# Changing a minibinder against a *Candidatus* Terrybacteria nucleotidase

Target, a nucleotidase from *Candidatus* Terrybacteria: MQNSRILGLDLDGTLADHTFAKIAIARELGYTLSPPQTASAILRHIMQPEHYRTLQKRLYHDFAPHSPKTVGAEEALDELRVRGWDFLVISRRGGEDSQDLARQWVVQEYAGMIPSEQVFFVEEDAAKNTVAKEHGVLGYVDDQQEVLNYLASVKYRLLFDPFENFLTKTPPHIFLMHAWRELPQLLAPFE

Starting binder: SQAELYKLLDKLPENNSPEEVEEMIEEAGEDGDDQLYKYLQNALFFMEKREKKKKGDDDDDDDDD

Co-folded model of the target and the binder:
Amino acid sequence: MQNSRILGLDLDGTLADHTFAKIAIARELGYTLSPPQTASAILRHIMQPEHYRTLQKRLYHDFAPHSPKTVGAEEALDELRVRGWDFLVISRRGGEDSQDLARQWVVQEYAGMIPSEQVFFVEEDAAKNTVAKEHGVLGYVDDQQEVLNYLASVKYRLLFDPFENFLTKTPPHIFLMHAWRELPQLLAPFE
Amino acid sequence: SQAELYKLLDKLPENNSPEEVEEMIEEAGEDGDDQLYKYLQNALFFMEKREKKKKGDDDDDDDDD
């Protein structure tokens, strides 16, 4: 990546919409969820820790390959690509098999915009900043504020909150993004 | 809207048969609505997986005389 306009992207819950997979898996584990409750920041407080771990395992191995692209994401990225942005994915998925499935899904669903060699996996959230700094990531989109707090090297941190769960204020350097269609406009002043 | 889409999808297993959802998928494909097409395929996958588990459980002697 030799471009000054590099956007880093979280995968699960950001590029891939796991809302209904989570509802289905949680139902099997005894939980009835609404779509807003599937956000990771909320769901981990609804489910018992062991059930949440089971949900994540089932999601990443059995169900995530069937999840759709998040509403509006492909269109927003295509507009940004035309404006000279390049993209890379930074994902915390653990386990080689889960990572292989994730890489396949990204290449298949976002073909032409995110090549396989621009999909990175880290063992912990703090390591996302190391990858972002190494590649000169200018902006980064994630659905979890706790993750964004680790991205100290990234100038423009965007919190994807499609269900408007975060009605309270964010730190001044974190920008709320309620829909993917907002992203090209949010990045325009920084071009 | 995304909210309307999510409301529809959330109620599909209760309101529709897999065959009806397959028809909805065909219509979305014909309309070129790639987003709806993919979301409906995702919903169908879970509906079919749910039916497989239900049939497997029923084979363990669900004799309601």
């Amino acid at each position: 990546m030799q471009n000054s306009r590099i956007l880093g992207l979280d995968l699960d819950g950001t590029l891939a919409d796991h809302t209904f997979a989570k509802i289905a898996i949680a139902r099997e584990l005894g939980y009835t969820l609404s779509p807003p409750q599937t956000a990771s920041a909320i769901l981990r407080h609804i489910m018992q820790p062991e059930h949440y771990r089971t949900l994540q395992k089932r999601l990443y191995h059995d169900f995530a390959p069937h999840s759709p692209k998040t509403v509006g994401a492909e269109e927003a990225l295509d507009e940004l690509r035309v404006r000279g942005w390049d993209f890379l994915v930074i994902s915390r998925r653990g386990g080689e098999d889960s990572q292989d499935l994730a890489r396949q899904w990204v290449v298949q669903e976002y073909a032409g915009m995110i090549p396989s060699e621009q999909v990175f996996f880290v063992e912990e959230d703090a390591a996302k900043n190391t990858v972002a700094k190494e590649h000169g990531v200018l902006g980064y989109v994630d659905d979890q504020q706790e993750v964004l707090n680790y991205l100290a090297s990234v100038k423009y941190r965007l919190l994807f909150d499609p269900f408007e769960n975060f009605l309270t204020k964010t730190p001044p350097h974190i920008f709320l993004m309620h829909a993917w269609r907002e992203l090209p406009q949010l990045l325009a002043p920084f071009e | 809207s995304q909210a309307e889409l999510y409301k529809l999808l959330d109620k599909l297993p209760e309101n529709n048969s897999p065959e009806e959802v397959e028809e909805m998928i065909e219509e979305a494909g014909e309309d070129g609505d790639d987003q709806l097409y993919k979301y409906l395929q995702n919903a169908l996958f879970f509906m079919e997986k749910r039916e497989k588990k239900k049939k497997g459980d029923d084979d363990d002697d669900d004799d309601d005389d």

All structures and effects described here are computed predictions, and none has been measured.

## Helix 3 and the tail, beside target F63

The first design changes E to Q at position 14, F to Y at 45 and D to W at 63. Only F45, in helix 3, has lasting contacts, with target F63 and H66. The predicted verdict is an impaired binder. Y45 keeps those contacts and W63, in the tail, reaches target E28 and R58, so the contacts do not explain the loss.

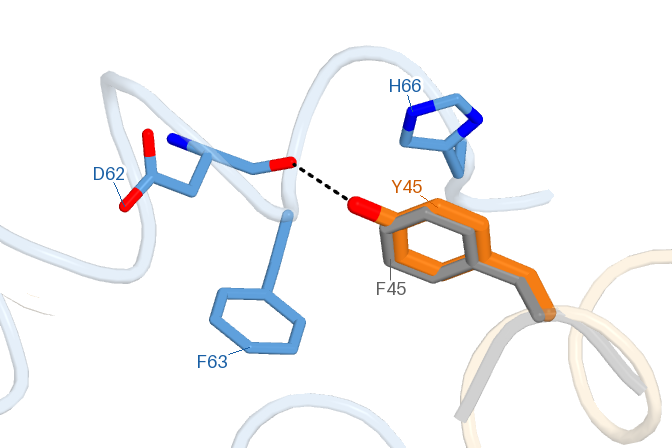
F to Y at position 45 near target D62, F63 and H66, with the old side chain gray, the new one orange and target residues blue. The close-ups each come from a single predicted structure, whose polar contacts are dashed; the text counts only contacts that most of the models share.

The next design pairs F to Y at 45 and D to W at 63 with L to M at 9, where the helix 1 leucine touches target F20. Predicted binding is stronger, and this design replaces the start as the incumbent, the best so far. M9 stays on target F20, Y45 hydrogen-bonds to the backbone of target D62, and W63 meets target E28 and F63. The difference from the first design may come from adding M9, keeping E14, or both.

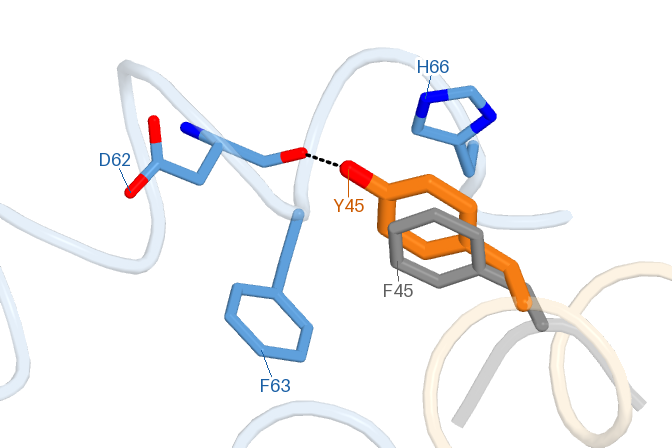
F to Y at position 45 beside target D62, F63 and H66.

## Helix 1 and the middle of helix 3

Next come K to Y at 7, N to L at 42 and E to Y at 51. Only N42 has a steady partner, target P68. Introducing these changes is expected to lower binding sharply. The binder can no longer be placed reliably, so no contacts identify the cause.

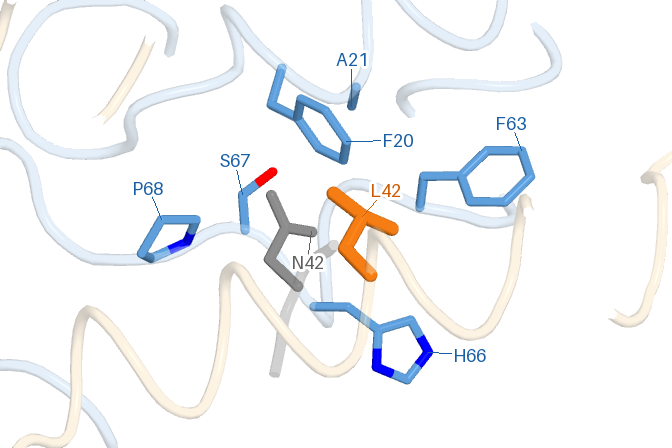
N to L at position 42 near target F20, F63, H66 and P68.

Another design changes A to I at 3, K to Y at 7 and E to Q at 14. E14 grazes target R27, while the others have no regular contact. Probably, this leaves the binder holding the target far less tightly, and its placement is again uncertain. Y7 is a suspect in both losses, though never tested alone.

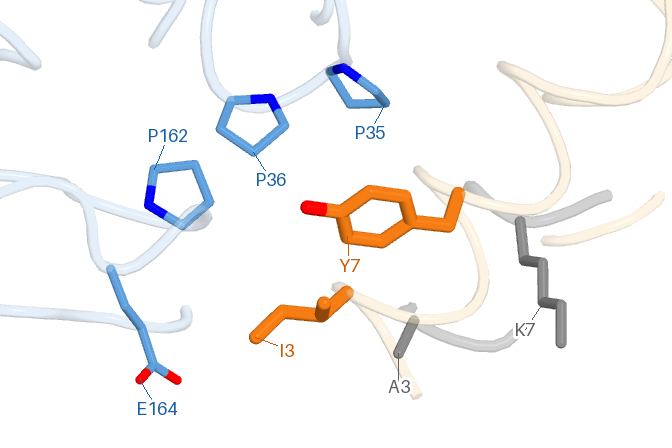
K to Y at position 7 and A to I at 3 near target P35, P36, P162 and E164.

Now Y changes to L at 6, N to H at 42 and Y to R at 45. Y6 hydrogen-bonds to target D17 and lies against target T19, F20, P35 and F163. N42 touches target P68, and Y45 engages target D62, F63 and H66. When these enter the incumbent, predicted binding declines steeply. No dependable arrangement emerges, plausibly because two well-connected aromatic rings go at once.

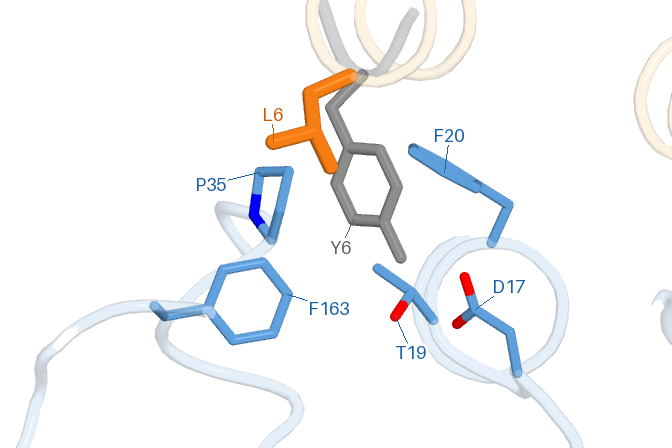
Y to L at position 6, overlaid on the earlier pose, near target D17, F20 and F163.

The following design changes Y to V at 6, Y to E at 39 and R to E at 50. Both tyrosines hydrogen-bond to target D17, Y39 also touches target F20, P68 and V71, and R50 sits near the like-charged target R27. The computed verdict is a large loss, with no trustworthy binding mode. Removing both donors and putting an acid near target D17 may outweigh any relief of repulsion at 50.

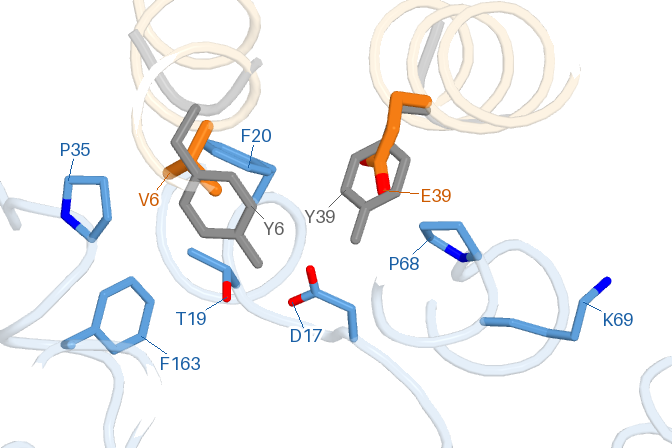
Y to E at position 39 and Y to V at 6, overlaid on the earlier pose, near target D17, F20 and P68.

Next are Y to H at 6, K to H at 38 and N to L at 42. Y6 bonds to target D17, K38 brushes target P68 and E109, and N42 touches target P68. This variant is predicted to be an impaired binder. H6 keeps the bond, H38 bonds to the backbone of target H66, and L42 adds target F20. However, the binder shifts and Y45 loses target D62 and F63, which may cancel the gains.

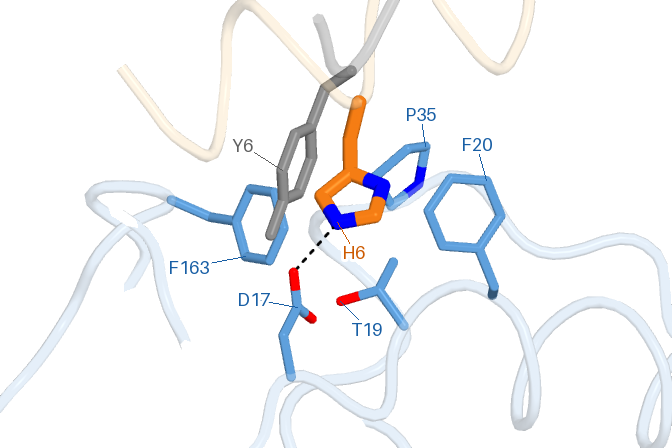
Y to H at position 6 near target D17, T19, F20, P35 and F163.

Another design changes A to I at 3, Y to H at 39 and N to L at 42. A3 has no lasting partner, Y39 spans target D17, F20, P68 and V71, and N42 touches target P68. Binding is modelled as stronger, and this becomes the incumbent. I3 meets target P35 and F163, H39 keeps only target P68, and L42 lies against target F20 and H66. The binder shifts, bringing D10 against target I23 and into a salt bridge with target R27.

Added nonpolar contact plausibly helps. Yet I3 and L42 each appear in earlier losses, so the credit belongs to the combination.

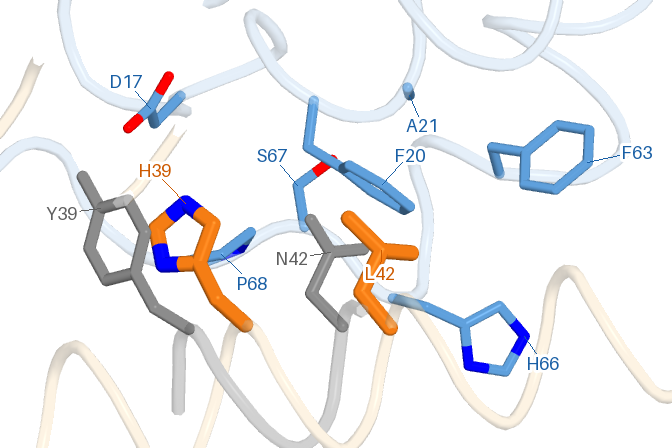
Y to H at position 39 and N to L at 42 near target D17, F20, H66 and P68.

## Around target F20, P68 and V71

A single change follows, P to V at 13, where the proline only skims target F20. Introducing valine is expected to raise binding, and it joins the incumbent. V13 settles against target F20, and E14 now contacts target R27. Valine probably covers the ring better, and it restores the backbone NH that proline lacks, which may steady helix 1.

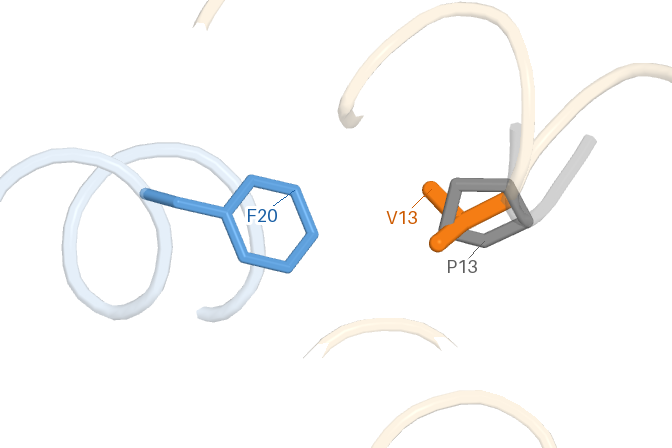
P to V at position 13 beside target F20.

Next is N to A at 16, a loop position without steady target contact. Probably, the binder now holds the target less tightly. A16 makes no contact either, but D10 loses target I23 and Y45 loses target D62 and H66, despite gains by D34 and F46. The asparagine may help shape the loop that positions the helices.

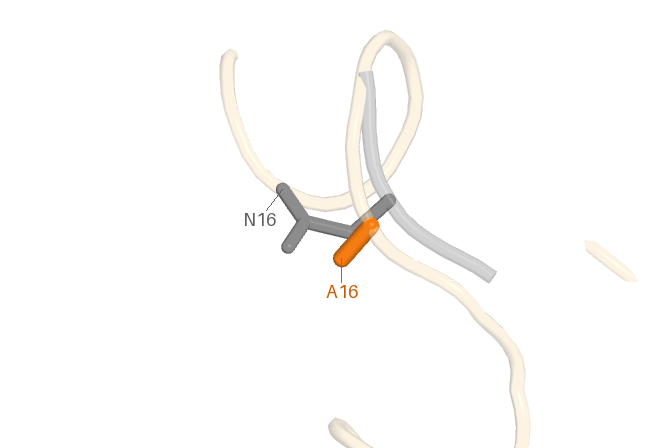
N to A at position 16, with no target residue close enough to draw.

At position 35, Q changes to Y. The glutamine touches target V71 and hydrogen-bonds to the backbone of target K69. With tyrosine in the incumbent, predicted binding falls sharply. Y35 keeps the V71 contact but not the bond, and D10 leaves target I23. A flexible amide seems to suit this exposed backbone better than a ring.

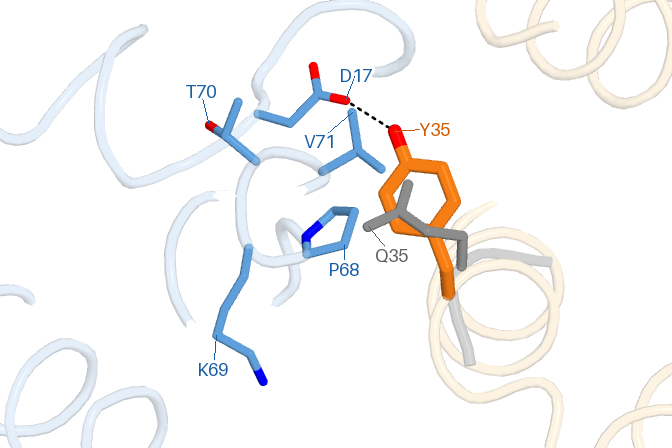
Q to Y at position 35 near target K69, T70 and V71.

The next design changes M to F at 9, where methionine rests on target F20. The computed verdict is a large loss. F9 still touches that ring and K7 gains target P35, so the contacts offer no explanation. The rigid side chain may fit less well than methionine.

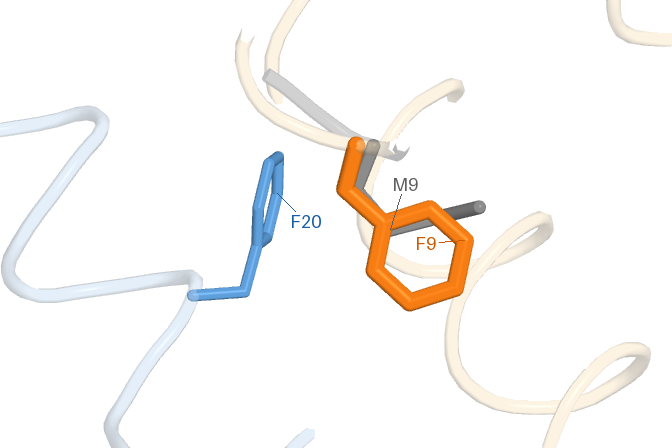
M to F at position 9 beside target F20.

Now Q changes to Y at 35, A to V at 43 and K to R at 53. Q35 engages target K69 and V71, A43 touches target F20, and K53 lies near the like-charged target R58. The prediction is a severely impaired binder. V43 keeps its contact and R53 adds a salt bridge to target E28, though it remains near R58. Y35 again lacks the backbone bond and could account for the loss, as it is costly alone.

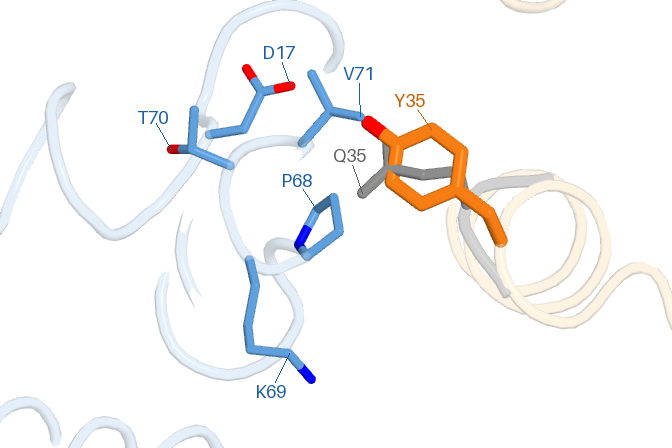
Q to Y at position 35 beside target P68, K69 and V71.

Another design changes K to Y at 7, Y to H at 37 and A to V at 43. Only A43 has a regular partner, target F20. Predicted binding is weaker. Y7 reaches target P35, V43 stays on target F20 and H37 has no steady contact. Q35 loses its bond to target K69, which may contribute.

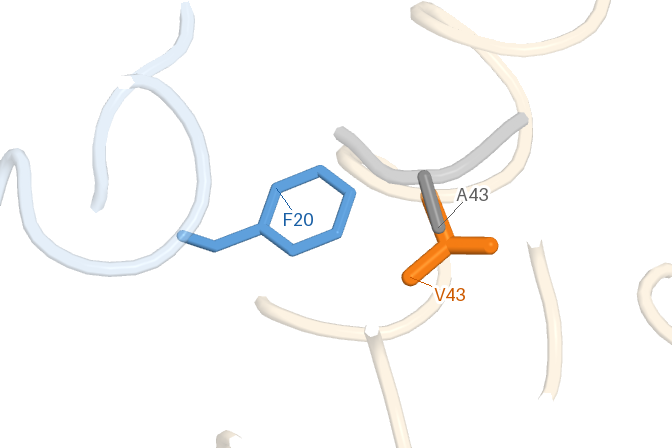
A to V at position 43 beside target F20.

At position 39, H changes to L, replacing a ring that touches target P68. Introducing leucine is expected to lower binding greatly. L39 keeps that contact, but Q35 again loses its bond to target K69. Histidine's flat shape may help seat this stretch of helix 3.

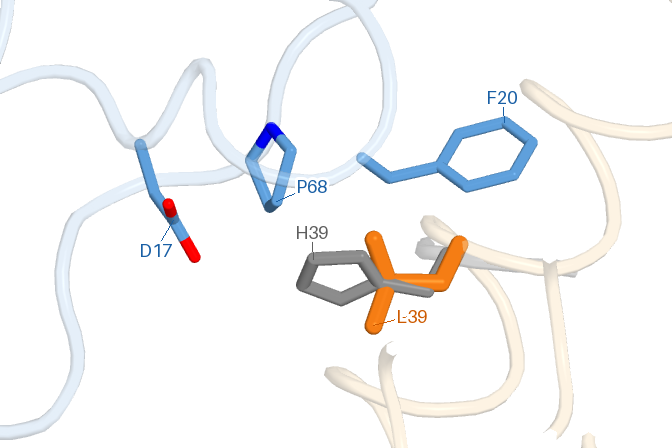
H to L at position 39 near target D17, F20 and P68.

## From target D17 and F163 to H66

The next design changes I to F at 3, Y to V at 6 and F to I at 46. I3 and Y6 share target P35 and F163, Y6 bonds to target D17, and F46 touches target A24, E28 and F63. Probably, the binder now grips far less tightly. F3 adds target P36 and I46 trades target E28 for F20, while V6 touches only target T19 and F20. Q2 picks up a bond to target D17, but apparently cannot replace the tyrosine.

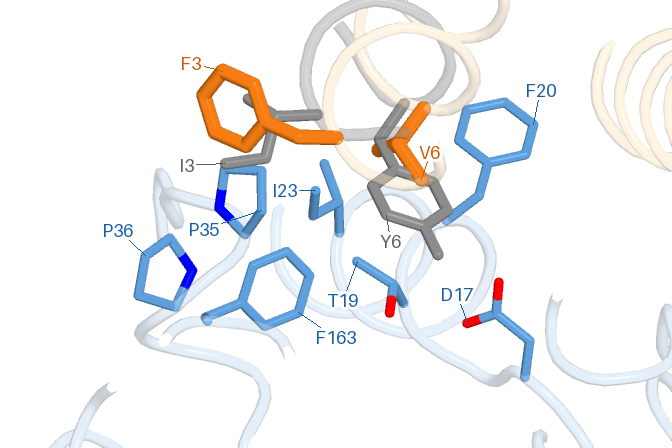
Y to V at position 6 and I to F at 3 near target D17, P35 and F163.

Then Y changes to H at 6 alone, at the residue spanning target D17, T19, P35 and F163. Predicted binding declines steeply, and the binder has no reliable placement. Histidine can donate a hydrogen bond, so tyrosine's size and reach probably matter too.

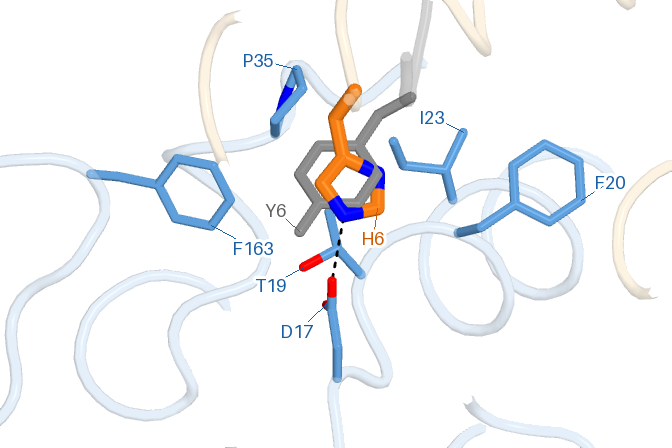
Y to H at position 6 near target D17, T19, P35 and F163.

Another design changes E to K at 14, L to M at 42 and D to N at 64. E14 contacts target R27, L42 touches target F20 and H66, and D64 grazes target K57. The computed verdict is a loss. M42 adds target A21, F63 and S67, and the backbone of N64 bonds to target K57. However, K14 puts a positive charge beside target R27, a plausible cost.

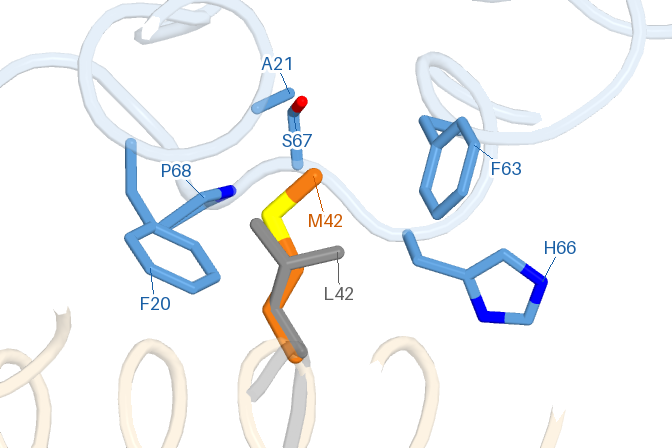
L to M at position 42 near target F20, A21, F63, H66 and S67.

## What this target wants

The best design is the incumbent completed by P to V at 13. It also carries I3, M9, H39, L42, Y45 and W63, and is predicted to bind far better than the start, with a confidently modelled interface.

Final binder: SQIELYKLMDKLVENNSPEEVEEMIEEAGEDGDDQLYKHLQLALYFMEKREKKKKGDDDDDDWDD

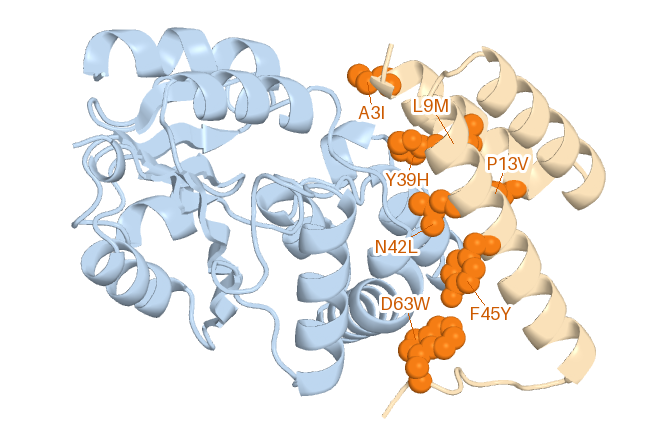
The final complex, with the target pale blue, the binder pale orange and side chains that differ from the start as orange spheres.

The predictions favor nonpolar, nonaromatic side chains around target F20, supplied by M9, V13, A43 and L42. They favor tyrosine at 6, bonded to target D17 and joined by I3 against target P35 and F163. In helix 3 they favor glutamine at 35 for the backbone of target K69, and histidine over leucine at 39 beside target P68.

Less directly tested are the aromatic Y45 and F46 against target F63, W63 by target R58 and D62, and the acidic D10 and E14 facing target R27.

The predictions argue against shrinking Y6, placing phenylalanine at 9 or tyrosine at 35, and trimming N16 to alanine. Tyrosine at 7 and a positive charge at 14 are also suspect, though both are tested only alongside other changes.